# Editing a minibinder against an archaeal nucleotidyl transferase domain

A methionine, flanked by lysines on a helix, offered a hydrophobic foothold on the target, an archaeal polymerase nucleotidyl transferase domain-containing protein. Beside that helix ran a strand bearing aspartates.

Target sequence: MKSKKSVETDIIKKQVNKILQDLGTSAQKIILFGSRARKDFTPLSDYDVLIITEKPFEINKKMSISKNIRQYLAHLGLDVDVTIKSVNEVNILKDKPGSIVRNALKEGIAL

Starting binder, 65 residues: MSLIIKIIRIKIRMLRSIIRQIKQVLEDAADDEDSEEKKEILKKIFKNGAEIFKIYLKELKKKKQ

The two are predicted to dock like this:
């Protein structure tokens, strides 16, 4: 039960770290949120992941990174949705009602 | 679960993902991008979603076989 969920999130963590390392950076934190964190998911539910990075990326780069992560994991049968924010963006958004960051910090689990 | 139902659920998940990606763009780029740049970003969101959907469909069909 817990070990199976741990295997999938381990794969997600490793792939995110690998891609960021190839870009010469790292994740400050990787947060699982949404139904998988709230424990109200079905077997077909996606994984919602917030990646907090040290340096900012422009939107097109965020989309490229997200696409690479999602494609790799999709080939493994893992349906992962990715949000990328820098530490500074998190500090701005963490107190903004309705923001993805605030929701992820409220309910999320650090990987 | 039947293949048709699995495909419908994947489509619904792709729609949710597209909405979240649009929200992320609005949070990041509200002050920084002009209207044409926002249109190009939106096109990329939909293009990327379609590519990823094709991967999931292909993987789903492998399990069926």
């Amino acid at each position: 039960m817990k070990s199976k969920k741990s295997v999938e999130t381990d794969i997600i963590k490793k792939q995110v770290n690998k891609i960021l390392q190839d870009l010469g950076t790292s994740a400050q934190k990787i947060i699982l949120f949404g139904s998988r964190a709230r424990k109200d998911f079905t077997p077909l539910s996606d994984y919602d992941v917030l990646i907090i990075t040290e340096k900012p990326f422009e939107i097109n780069k965020k989309m490229s990174i997200s696409k690479n992560i999602r494609q790799y994991l999709a080939h493994l049968g893992l349906d992962v949705d990715v949000t990328i924010k820098s530490v500074n963006e998190v500090n701005i958004l963490k107190d903004k009602p309705g923001s993805i960051v605030r929701n992820a910090l409220k309910e999320g689990i650090a990987l | 679960m039947s293949l048709i139902i699995k495909i419908i659920r994947i489509k619904i998940r792709m729609l949710r993902s597209i909405i979240r990606q649009i929200k992320q763009v609005l949070e990041d780029a509200a002050d920084d991008e002009d209207s044409e740049e926002k249109k190009e970003i939106l096109k990329k969101i939909f293009k990327n979603g379609a590519e990823i959907f094709k991967i999931y469909l292909k993987e789903l069909k492998k399990k069926k076989q």

All structures and binding outcomes here came from computation, with nothing measured at the bench.

The binder's first helix lay along the target's D79–K85 strand, while its second followed the target helix carrying that methionine, M63. Each step edited the best design so far, called the parent. Residues belong to the binder unless identified as the target's.

## Step 1: E27V and D28S

On helix 1, E27 formed a salt bridge with target K85, and D28 with target K62 and K85. Predicted affinity decreased sharply, and no reliable pose emerged. Losing charge pairing was a likely cause, though the edits were not separated.

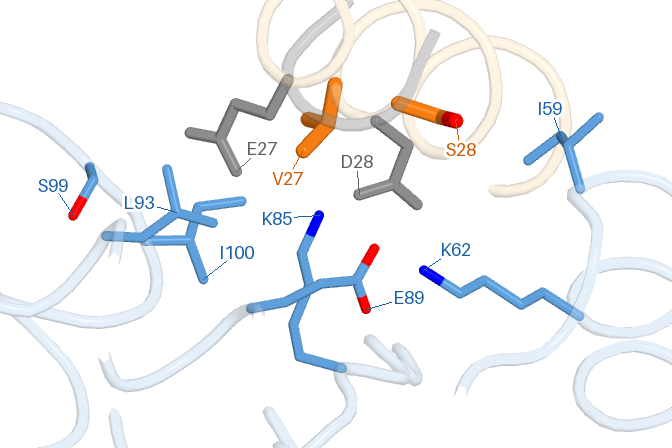
E27V and D28S near target K62 and K85, with old side chains gray, new ones orange and target residues blue. Only one of the repeated predictions is pictured each time, with dashes for its possible hydrogen bonds; the text follows the consensus of the predictions, so the two can differ.

## Step 2: K44Q

K44, on helix 2, hydrogen-bonded to target N60 and rested against target M63. The variant scored level with the parent. Glutamine kept only the methionine contact, suggesting that the hydrogen bond mattered little.

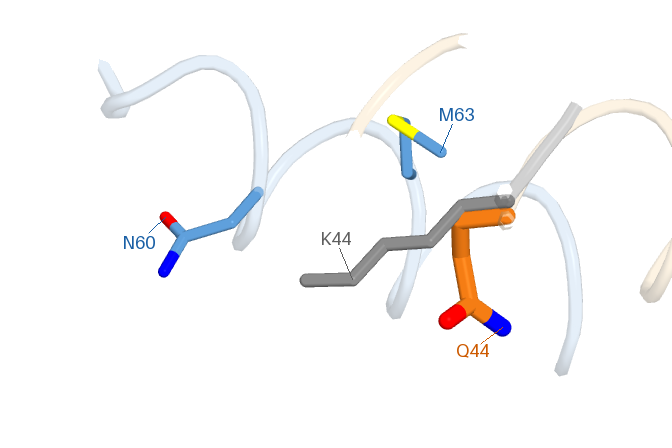
K44Q beside target N60 and M63.

## Step 3: R20K and E27T

R20, on helix 1, paired with target D48 and D81, and E27 with target K85. This design was predicted to bind far worse and had no dependable pose. Lysine may have lacked arginine's reach, or threonine the necessary charge.

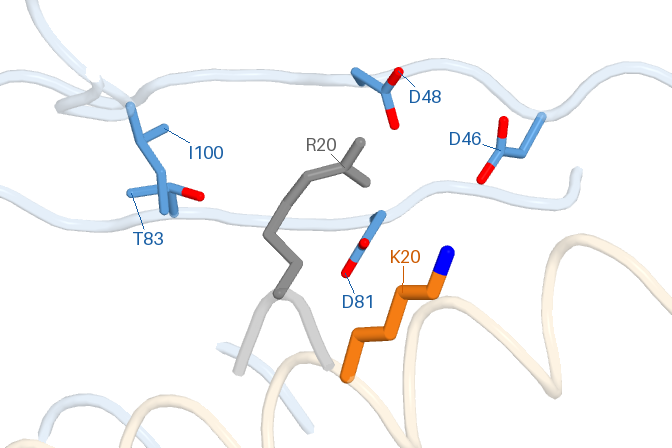
R20K overlaid on the parent's pose, near target D46, D48 and D81.

## Step 4: R20W and Q24Y

R20 held those aspartates, while Q24, one turn along, touched target T83 and hydrogen-bonded to the backbone of target I84. The pair scored far below the parent and could not be placed confidently. Bulky aromatics probably suited this polar patch poorly.

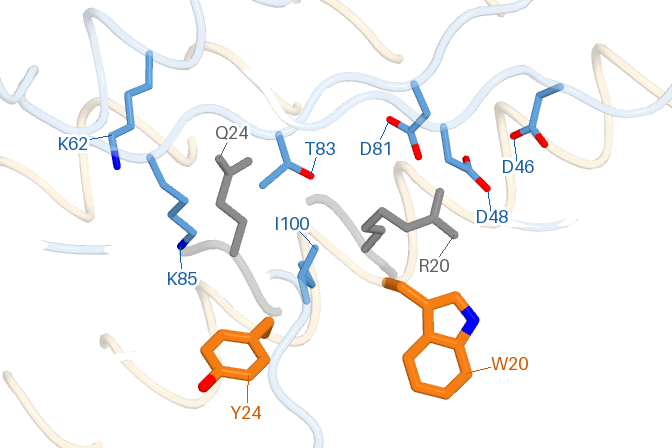
R20W and Q24Y overlaid on the parent's pose, near target D48, D81 and T83.

## Step 5: R9I and Q24L

R9, early in helix 1, leaned on target L44, and Q24 met target T83 and I84. Predicted affinity was essentially unchanged. Isoleucine kept arginine's contact, and leucine lay against target T83 and I100, perhaps offsetting the lost hydrogen bond.

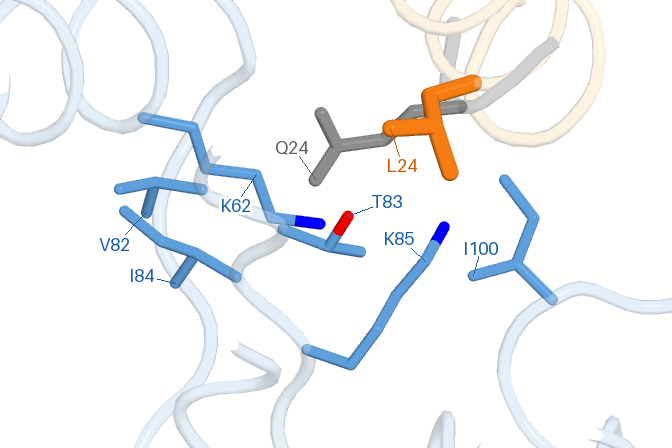
Q24L among target T83, I84 and I100.

## Step 6: A29L and N48D

A29, in the loop after helix 1, grazed target I59, and N48, on helix 2, lay against target K67. Predicted affinity increased, and both edits were carried forward. D48 added a salt bridge to that lysine, while L29 made no persistent contact. Charge pairing was the likelier explanation, but neither edit was tested alone.

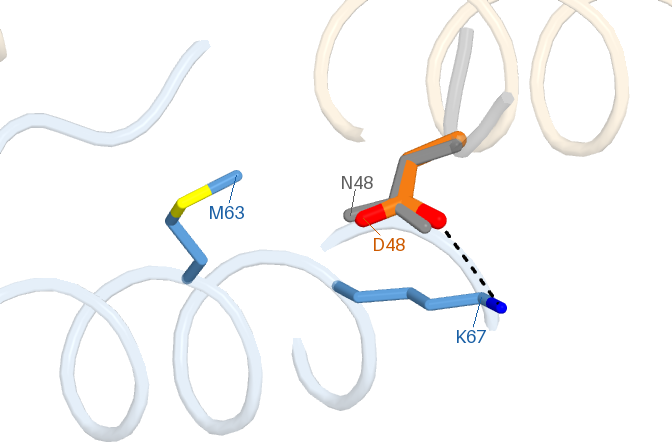
N48D beside target M63 and K67.

## Step 7: E59R

E59, late in helix 2, touched target H75. The variant scored about the same as the parent and was not kept. Arginine hydrogen-bonded to that histidine's backbone and reached target G77, apparently for no net benefit.

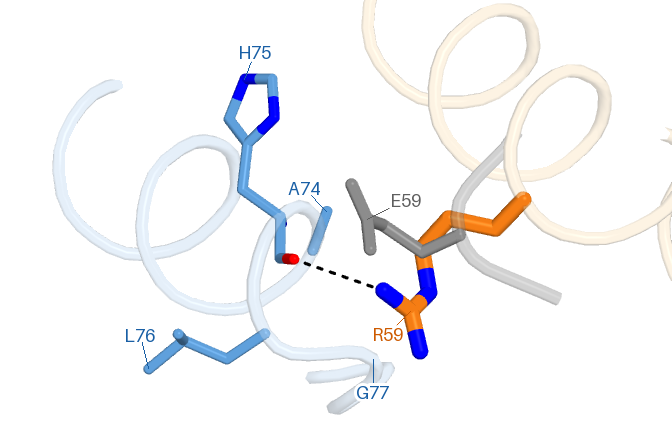
E59R near target H75 and G77.

## Step 8: Q21W

Q21, on helix 1, hydrogen-bonded to target R70. The tryptophan design was predicted to bind better and became the parent. Its ring settled against target S66, K67 and R70, while V25 gained contact with target M63 and L29 with target I59. The long carbon stems of lysine and arginine probably made a good bed for an aromatic ring.

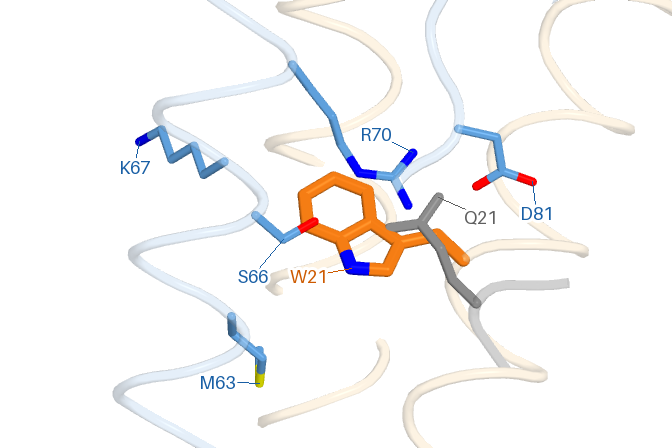
Q21W among target S66, K67 and R70.

## Step 9: Q24L and Y56H

Q24 now hydrogen-bonded to target R70, D81 and T83, while Y56, on helix 2, covered target A74, G77, L78 and D79. Together the edits decreased predicted affinity. Leucine touched target T83 and I100 without hydrogen bonds. Histidine bonded to target D79 but covered less surface, and W21 lost target K67 and R70. Any of these losses could have contributed.

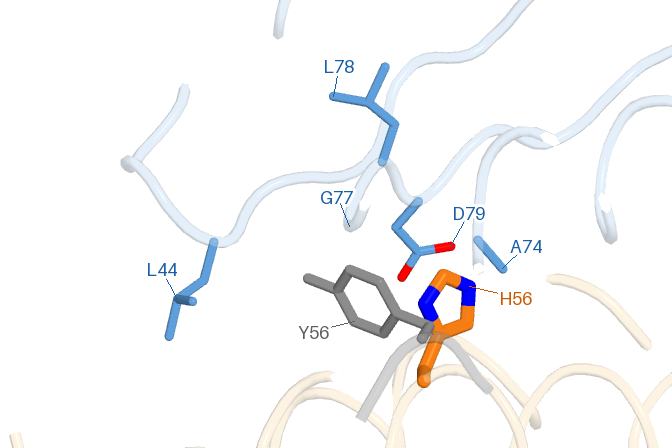
Y56H near target A74, G77, L78 and D79.

## Step 10: D48M and Y56L

The binder's D48 paired with target K67, and Y56 lay between target A74 and D79. The result scored far below the parent, with no trustworthy pose. Removing both a salt bridge and a broad ring may have unseated helix 2.

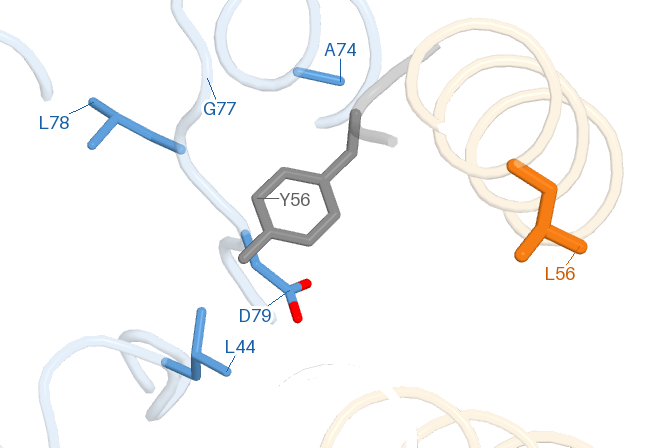
Y56L overlaid on the parent's pose, near target A74 and D79.

## Step 11: I41L and K63I

At opposite ends of helix 2, I41 touched target M63 and K63 skimmed target L76 and G77. Predicted affinity held steady. Both replacements reproduced those contacts, which probably explained the tolerance.

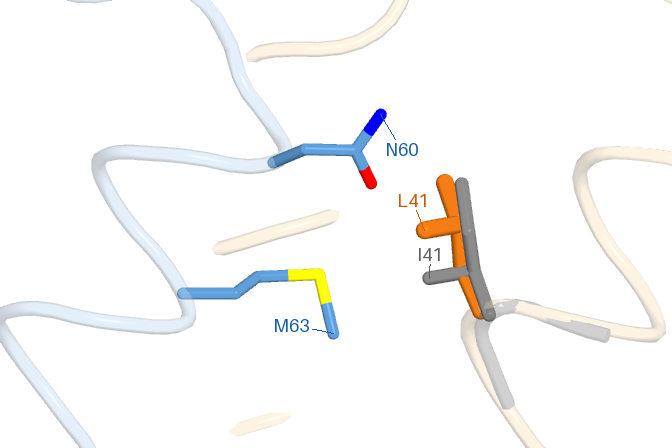
I41L beside target N60 and M63.

## Step 12: E59R

E59 still rested on target H75, now in a parent containing W21. This time the variant was predicted to bind worse. Arginine again reached target H75 and G77, while distant V25 lost target M63. The local contacts did not explain the decrease.

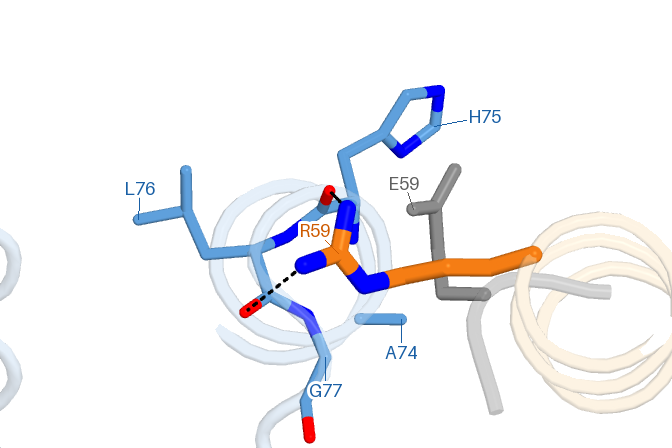
E59R alongside target A74, H75, L76 and G77.

## Step 13: R16K

R16, on helix 1, had no lasting contact with the target. The edit left predicted affinity about where it was. Lysine made no such contact either, and preserved the charge.

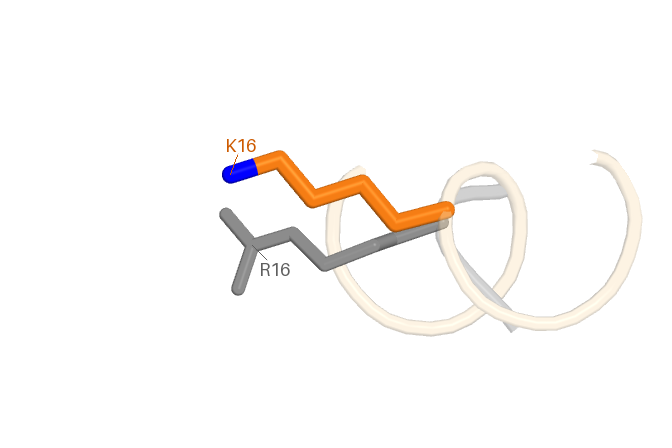
R16K, with no target residue near enough to draw.

## Step 14: Q24L

Q24 linked target R70, D81 and T83 through hydrogen bonds. With this edit alone, predicted affinity decreased greatly, and no convincing pose remained. Leucine had been tolerated alongside R9I in step 5, so the interface may since have come to depend on glutamine's polar network. Why the loss was milder alongside Y56H was unclear.

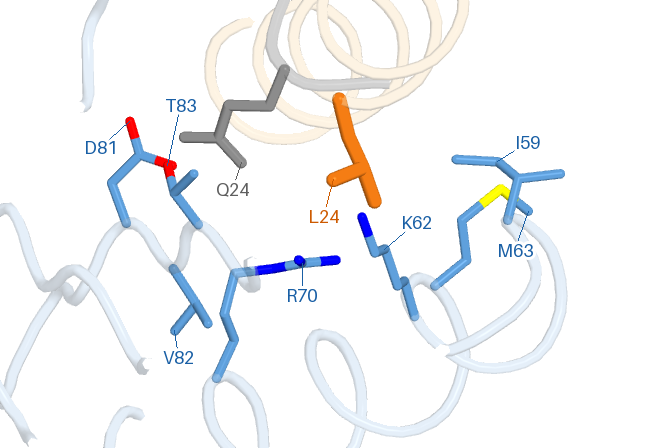
Q24L among target R70, D81 and T83.

## Step 15: I10K

I10, on helix 1, lacked a regular partner on the target. The lysine variant scored above the parent and replaced it. K10, M1 and R9 all gained contact with target L44, and M14 gained a backbone hydrogen bond with target D79, although R13 and E27 lost their salt bridges. A closer fit around the target loop may have outweighed those losses.

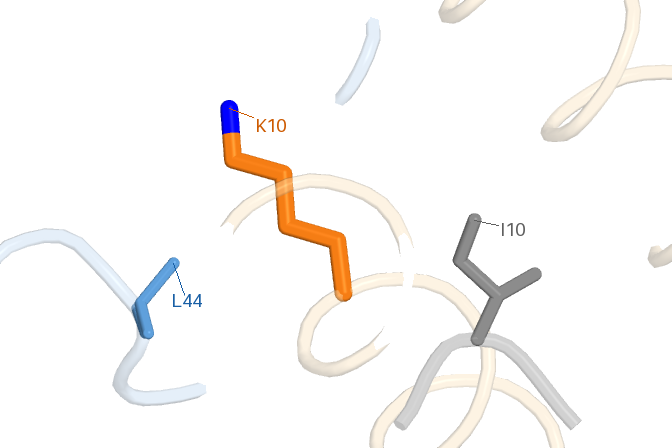
I10K beside target L44, with the old binder overlaid on the new pose.

## Step 16: I41K

I41 sat against target I59 and M63. The variant was predicted to bind about as well as the parent. Lysine kept both contacts, presumably through its carbon stem, though W21 and I45 lost touch with the methionine.

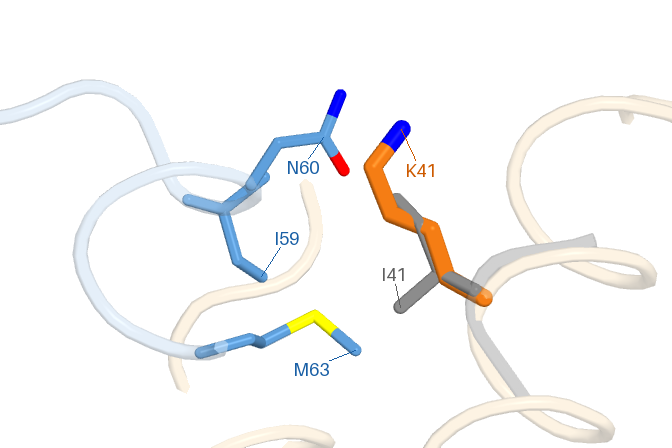
I41K near target I59, N60 and M63.

## Step 17: R16K

In the parent carrying K10, R16 still had no stable target contact. The two designs scored alike. Lysine also stayed clear, consistent with a position outside the interface.

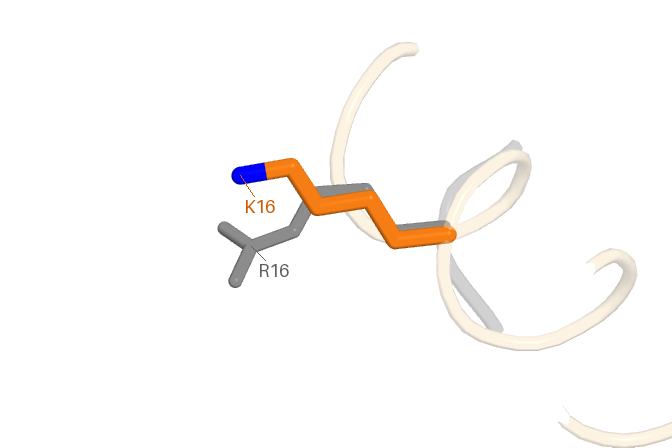
R16K, without any target residue in drawing range.

## Step 18: R13I

R13, on helix 1, now touched only target L44. Predicted affinity decreased steeply, leaving no reliable pose. That contact hardly explained so large an effect, though positive charge near the target's aspartates may have mattered.

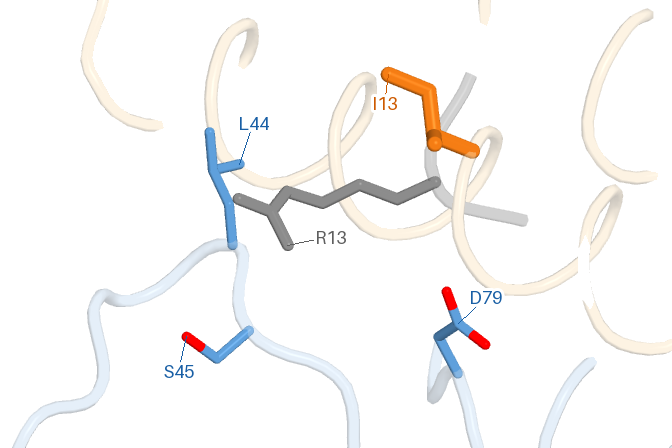
R13I overlaid on the parent's pose, near target L44, S45 and D79.

## Step 19: K44V and I45T

K44 and I45 both pressed on target M63, with K44 close to the like charge of target K67. This design scored below the parent. Valine kept the methionine contact, but threonine only brushed it and W21 lost it. Thinner hydrophobic cover was the probable cost of the pair.

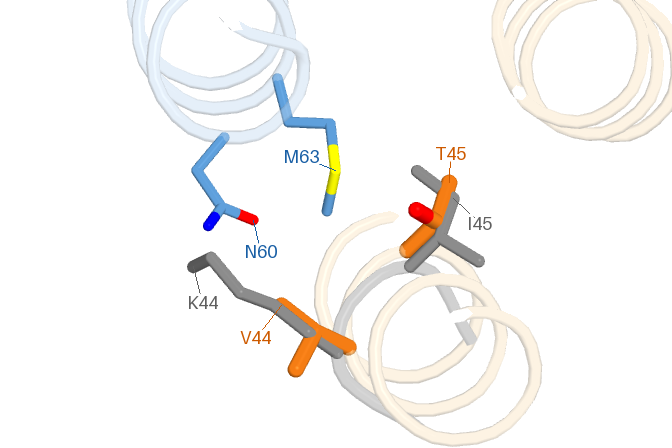
K44V and I45T beside target N60 and M63.

## The resulting design

The best design came from step 15. It carried I10K, Q21W, A29L and N48D, had a confidently modelled interface, and was predicted to bind far better than the start.

Final sequence: MSLIIKIIRKKIRMLRSIIRWIKQVLEDLADDEDSEEKKEILKKIFKDGAEIFKIYLKELKKKKQ

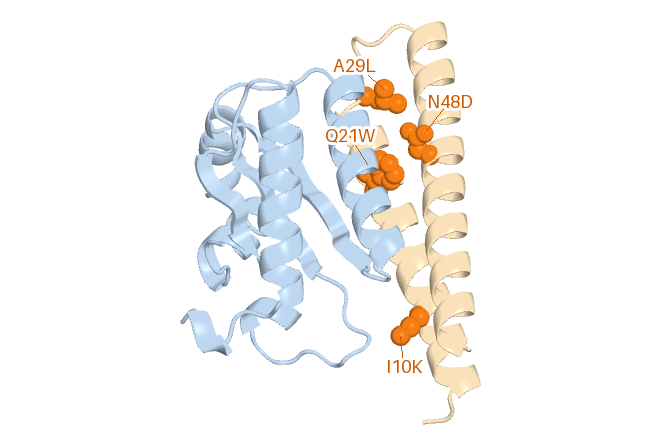
The final complex, with the target pale blue, the binder pale orange and the side chains changed from the start as orange spheres.

## What this target wants from a binder

Along the target helix, the predictions favored tryptophan at binder position 21 and hydrophobic cover for target M63, supplied also by V25 and I45. An acid at 48, facing target K67, and tyrosine at 56 appeared useful, although both positions were only edited in pairs.

Along the target's strand and neighboring loop, the predictions favored polar and charged side chains: lysine at 10, arginine at 13 and, in the later parents, glutamine at 24. Paired edits also suggested keeping arginine at 20 and acids at 27 and 28.

Positions 16 and 41 tolerated the replacements tried, without predicted gain. The changes to avoid, by these predictions, were replacing helix 1's charged or hydrogen-bonding anchors with hydrophobic residues, shrinking the side chains around target M63, and placing arginine at 59.